# Fitting a helical minibinder to a glyoxalase-like domain

How does a small protein grip a surface where greasy and charged side chains lie side by side? The site on this glyoxalase-like domain-containing protein presents a tryptophan and a leucine alongside arginines and an aspartate, spread over strands and loops. A binder must cover the hydrophobic groups while giving the polar ones partners to replace the water they lose.

The target's sequence is: MRLDQIVVDCRNPAALARFWAGLLGGTAVDRALGWSHVEPPGWPRISFQPVPEDKRVKNRLHLDVGVDDIRAAVEVAVGLGATASGAIVTDEQGSFQVVHDPERNEFCFVTAAEVS

The 75-residue starting binder is: GREELKQMFLKYFRENAKKYGAEAGGNFIAALQLITRHFIADNGLTSSTQDMLFDLLENPDFMRFLERLFYELTN

Nothing here is measured: the structures are computed, and every effect on binding is a judgment drawn from how a prediction model rates the interface.

At the start, binder helix 2 lies against the target's L33, W35, Q49 and V51. Helix 3 brings acidic side chains to the target's R31 and R45 and hydrogen bonds to its D4 and Q5. Each candidate adds mutations to the running best and is compared with it. Mutations always refer to the binder.

## Helix 2 and the supporting helices

What happens when N16Y and Y20F in helix 1 accompany T36V in helix 2? The candidate outperforms the starting design in silico and becomes the running best. Positions 16 and 20 make no steady target contact before or after. T36 rests on target L33, whereas V36 also reaches target W35, and binder I29 now joins in against L33. Swapping a hydroxyl for a methyl plausibly suits this hydrophobic patch, although the helix 1 mutations may contribute too.

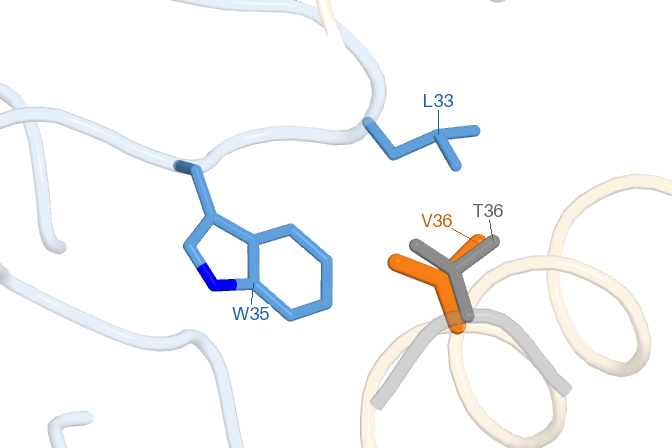
T36V beside target L33 and W35, with the old side chain in gray, the new one in orange and target residues in blue. In every panel, a dashed line is a polar contact in that particular model; the text follows the consensus of the predictions, so the two can differ.

How do E15A in helix 1 and F65Y in helix 4 fare? The pair is superior by the score, and both are carried forward. Neither position has a steady contact with the target in either form, so the contacts do not explain the gain.

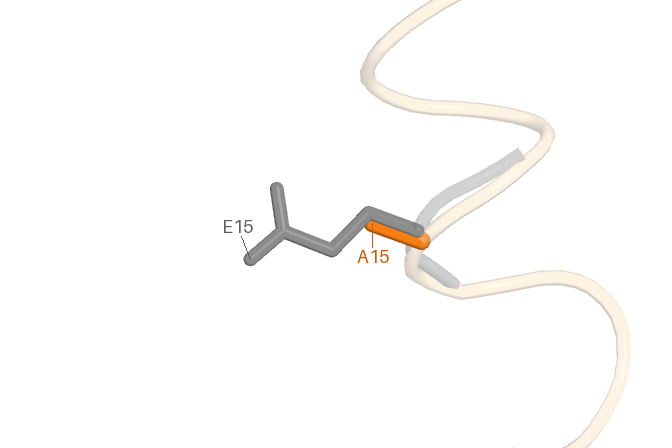
E15A, with no target residue near enough to be drawn.

What about L34R and D42E, both in helix 2? This candidate is about level with the running best and is set aside. Neither original residue engages the target. R34 grazes target P52, while E42 stays uninvolved. Binder R37 gains a hydrogen bond to the backbone of target P50, but binder Q33 stops packing on target L33, and these shifts may offset each other.

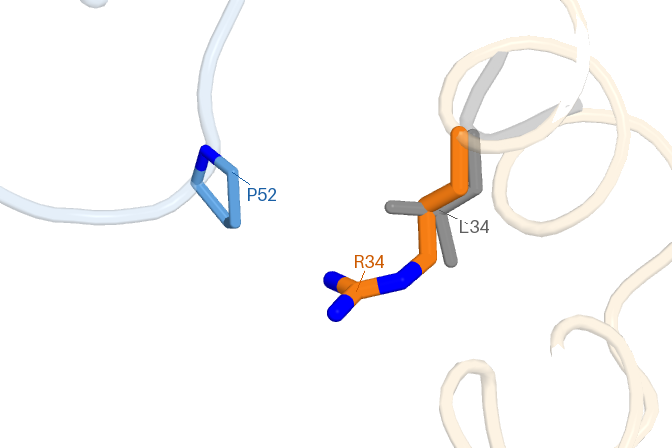
L34R near target P52.

## Helix 3 and its neighbors

What follows from D51E and D55T in helix 3? The candidate underperforms by a wide margin in silico. E51 keeps the aspartate's salt bridges to target R31 and R45, but T55 only brushes R31, where D55 forms a salt bridge. Helix 2 also loses some packing on target L33 and W35. Either the missing charge or the longer side chain at 51 could be responsible.

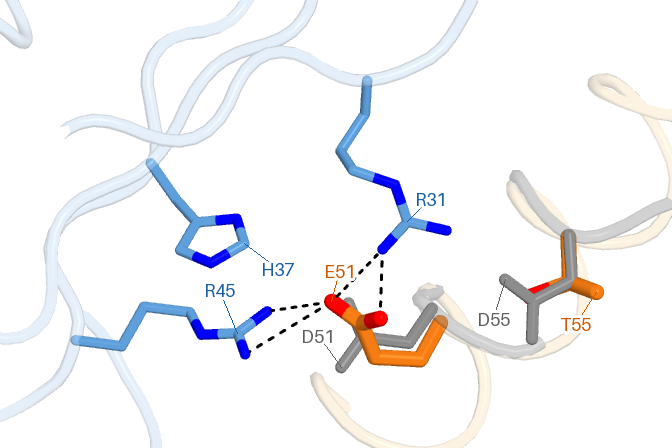
D51E and D55T with target R31, H37 and R45.

How does the binder respond to two tyrosines, R37Y and F54Y? The result is far inferior by the score. Binder R37 lies along target W35, Q49 and V51, but Y37 retains only Q49. Y54 keeps the phenylalanine's contacts with target R31 and W35 and loses A32. A rigid ring may be a poor substitute for arginine's flexible chain, though the two mutations cannot be separated here.

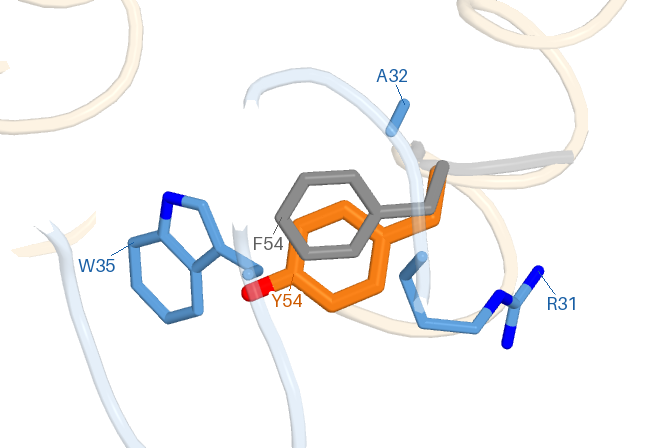
F54Y with target R31, A32 and W35.

And if F54Y comes with I40Q and E58D? This candidate falls far below the running best in silico. Q40 touches target W35 as isoleucine does, and Y54 keeps its packing while adding a hydrogen bond to W35. The shorter D58 preserves the salt bridge to target R31 and the bond to the A32 backbone, but no longer packs on A32. Binder V36 and R37 both leave W35, suggesting that a new hydrogen bond need not pay for disturbed hydrophobic packing.

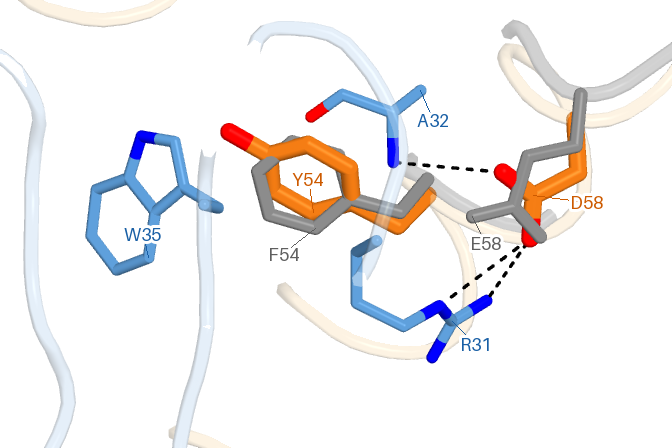
F54Y and E58D with target R31, A32 and W35.

What do D51E, F54Y and L57I do together in helix 3? They are markedly inferior by the score. In the running best, D51 pairs with target R31 and R45, F54 packs on R31, A32 and W35, and L57 skims A32 and L33. The mutant cannot be placed reliably on the target, so there are no new contacts to interpret.

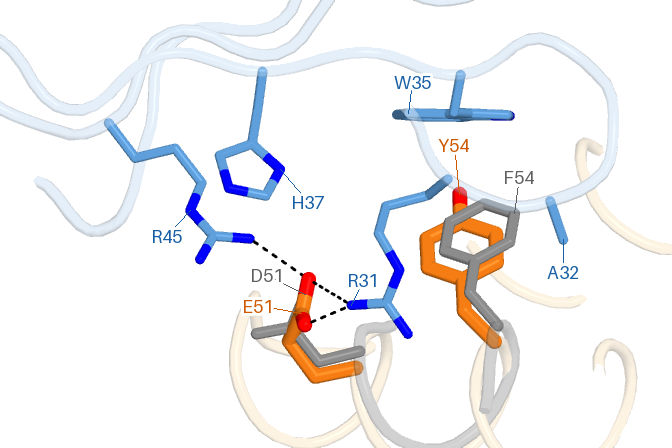
F54Y and D51E with target R31, A32, W35, H37 and R45.

Where do L32Y and D51N leave the design? It underperforms heavily in silico, and its position on the target is uncertain. The mutations replace a leucine that packs on target L33 and neutralize the aspartate that pairs with target R31 and R45. Asparagine has nearly the same shape but cannot form salt bridges, which is one possible cause. The bulkier Y32 is another.

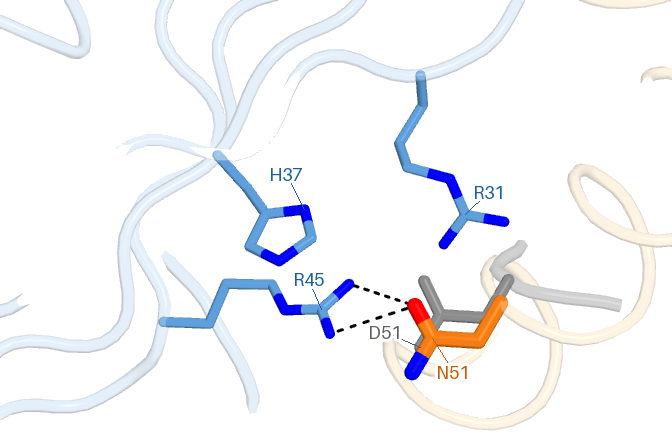
D51N with target R31, H37 and R45.

## Along helices 2 and 3

What comes of pairing A30E with L34R in helix 2? This candidate outperforms the running best in silico and takes its place. Position 30 has no steady target contact as either residue, and R34 again just reaches target P52. Binder R37 bonds to the backbone of target P50, and binder Q33 gains packing on target W35. E30 and R34 are about a helical turn apart and might stabilize the helix by pairing their charges. That would fit the lack of gain when L34R comes with D42E, but it remains an inference.

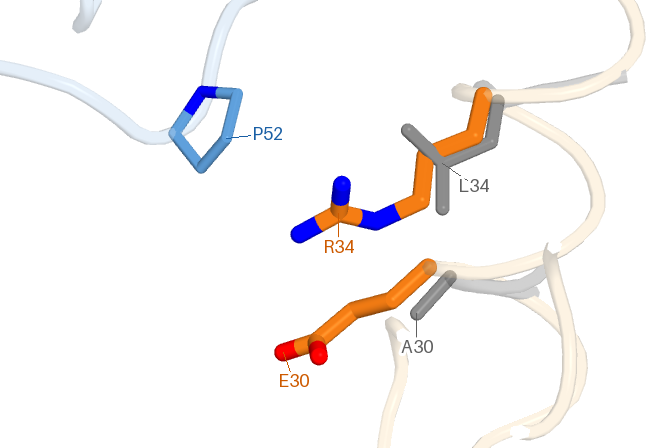
L34R and A30E, with target P52.

How do I40V and D55P compare? They are far inferior by the score. The smaller V40 still touches target W35, but P55 trades the salt bridge to target R31 for a glancing contact. Proline also lacks the backbone NH that a helix uses for hydrogen bonding. Binder L45 and Q50 pick up contacts while I29 and Q33 lose theirs to target L33, which suggests a shifted fit.

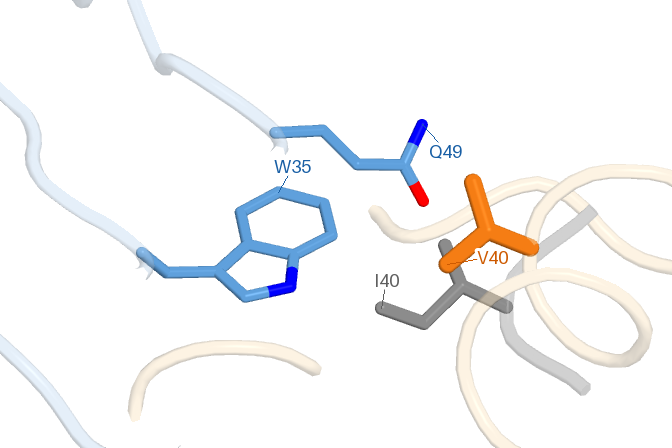
I40V with target W35 and Q49.

What is the effect of L32F and R37L in helix 2? The candidate underperforms badly in silico. F32 packs on target L33 just as leucine does. L37, however, keeps only target Q49, giving up the arginine's packing on W35 and V51 and its hydrogen bond to the P50 backbone. Leucine has neither the reach nor a side-chain donor, a likely cost, though F32 may share the blame.

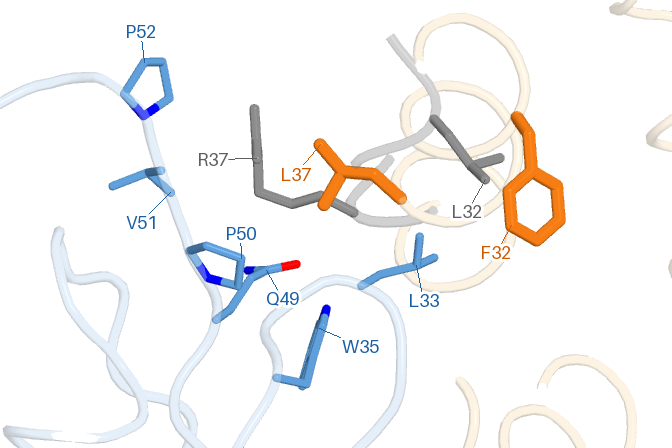
R37L and L32F with target L33, W35, Q49, P50, V51 and P52.

What if D51N is combined with L57E? The design is much inferior by the score, and no dependable bound arrangement emerges. The charge that pairs with target R31 and R45 is removed, and a new one replaces the leucine at the fringe of target A32 and L33. Even though the net charge is unchanged, an acid at 57 apparently cannot stand in for the one at 51.

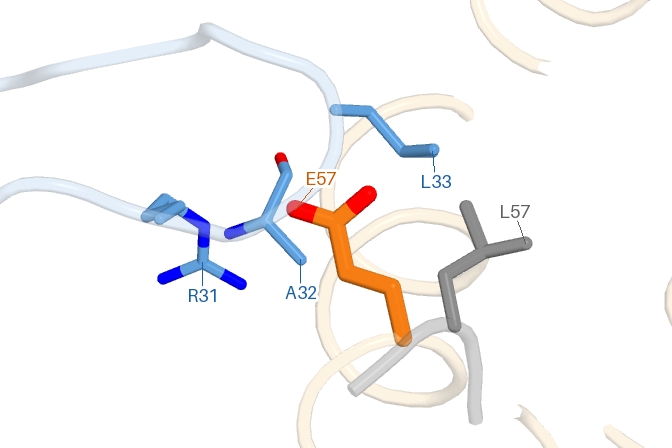
L57E with target R31, A32 and L33.

## Around the target's loops

How does Q33I in helix 2 work with S47Y in helix 3? The score shows essentially a tie, and the running best stays. I33 packs on target L33 and W35 but lacks glutamine's hydrogen bond to the L33 backbone. Y47 loses serine's side-chain bond to target D4, keeps the backbone bond, and packs on D4, Q5 and R45. Added packing may make up for the lost polar contacts.

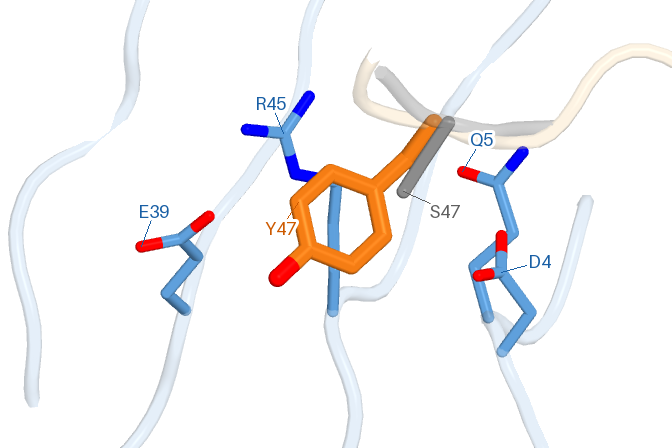
S47Y with target D4, Q5, E39 and R45.

What about R37Y with E58L? In silico, this pair underperforms by a large margin. Y37 packs on target W35, Q49 and V51 and hydrogen bonds to D9, but loses the bond to the P50 backbone. L58 makes no steady contact, whereas glutamate pairs with target R31 and both bonds to and packs on A32. Losing that anchor could well outweigh anything the tyrosine adds.

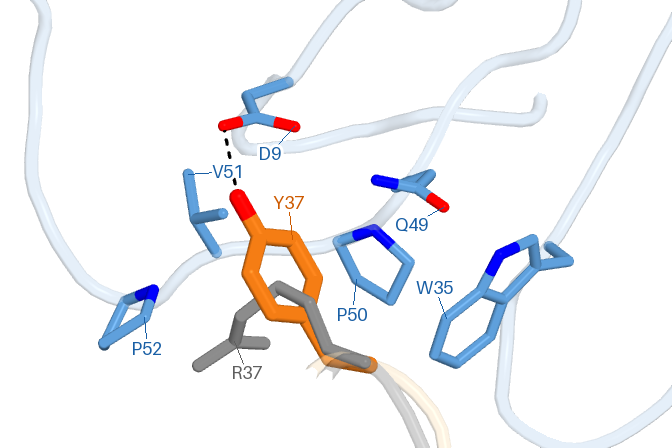
R37Y with target D9, W35, Q49, P50, V51 and P52.

How does the interface take Q33M, V36W and S47Q? The candidate is far inferior by the score. M33 packs on target L33 and P50 without the backbone hydrogen bond, W36 keeps valine's partners L33 and W35, and Q47 bonds to target R45 and the D4 backbone. Meanwhile binder I29 leaves target L33, and binder R37 leaves W35 and Q49. The large tryptophan may crowd its neighbors, but it is not tested alone.

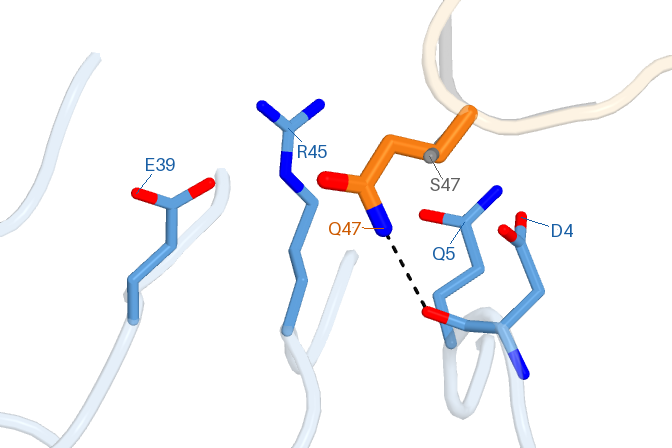
S47Q with target D4, Q5, E39 and R45.

And Q33M with Q50S? This pair also underperforms severely in silico. M33 again lacks the bond to the target L33 backbone, and S50 seems too short to keep glutamine's hydrogen bond to target Q5. Binder V36 and R37 lose target W35 as well, so the disturbance spreads beyond the mutated positions.

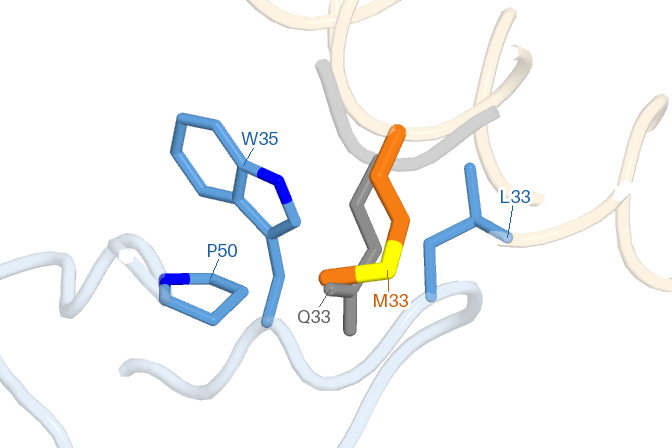
Q33M with target L33, W35 and P50.

What happens when Q33I is paired with S47L? The candidate is inferior by the score, though less drastically. I33 again packs on target L33 and W35. L47 keeps the backbone bond to target D4 and the packing on R45, but loses serine's side-chain bond to D4 and its contact with Q5. Only position 47 differs from the candidate with Q33I and S47Y, so in this setting tyrosine is favored over leucine, perhaps because it covers more of the target's loop.

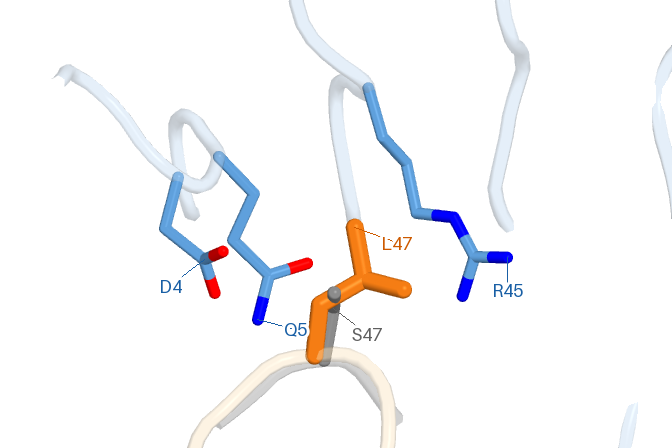
S47L with target D4, Q5 and R45.

## The whole interface

The best design overall carries E15A, N16Y, Y20F, A30E, L34R, T36V and F65Y. It far outperforms the starting design in silico, and its interface is predicted with confidence. Of its mutated residues, only V36 packs steadily on the target.

Its sequence is: GREELKQMFLKYFRAYAKKFGAEAGGNFIEALQRIVRHFIADNGLTSSTQDMLFDLLENPDFMRYLERLFYELTN

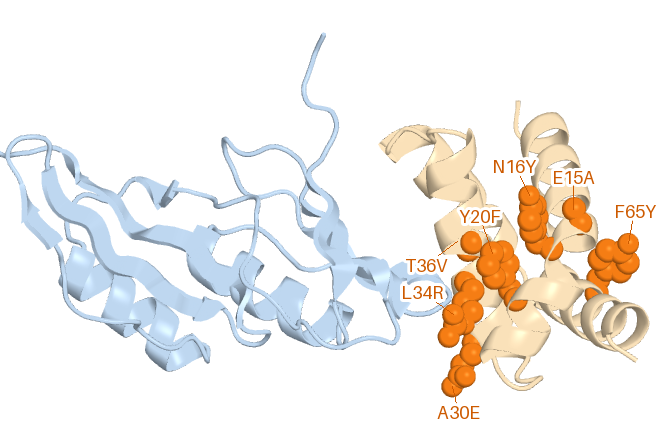
The final complex, with the target in pale blue, the binder in pale orange and side chains that differ from the start as orange spheres.

What, then, does this target want? The predictions favor a hydrophobic face over its L33 and W35, built from binder I29, L32, V36, I40 and F54. They favor acids at binder positions 51, 55 and 58 facing target R31, with D51 also reaching R45. Around these, binder R37 supplies a long chain and a hydrogen bond to the target P50 backbone, Q33 bonds to the L33 backbone, Q50 to Q5, and S47 to D4. Isoleucine at 33 with tyrosine at 47 is a roughly equal alternative.

The predictions argue against neutralizing or resizing those acids, replacing R37, adding a hydroxyl to F54, shortening Q50, putting methionine at 33 or proline at 55, and placing large aromatics at 32 or 36. Because these mutations come in groups, each warning is provisional. What the predictions favor overall is keeping the existing salt bridges and hydrogen bonds, refining the packing with small changes, and exploring positions outside the contact surface.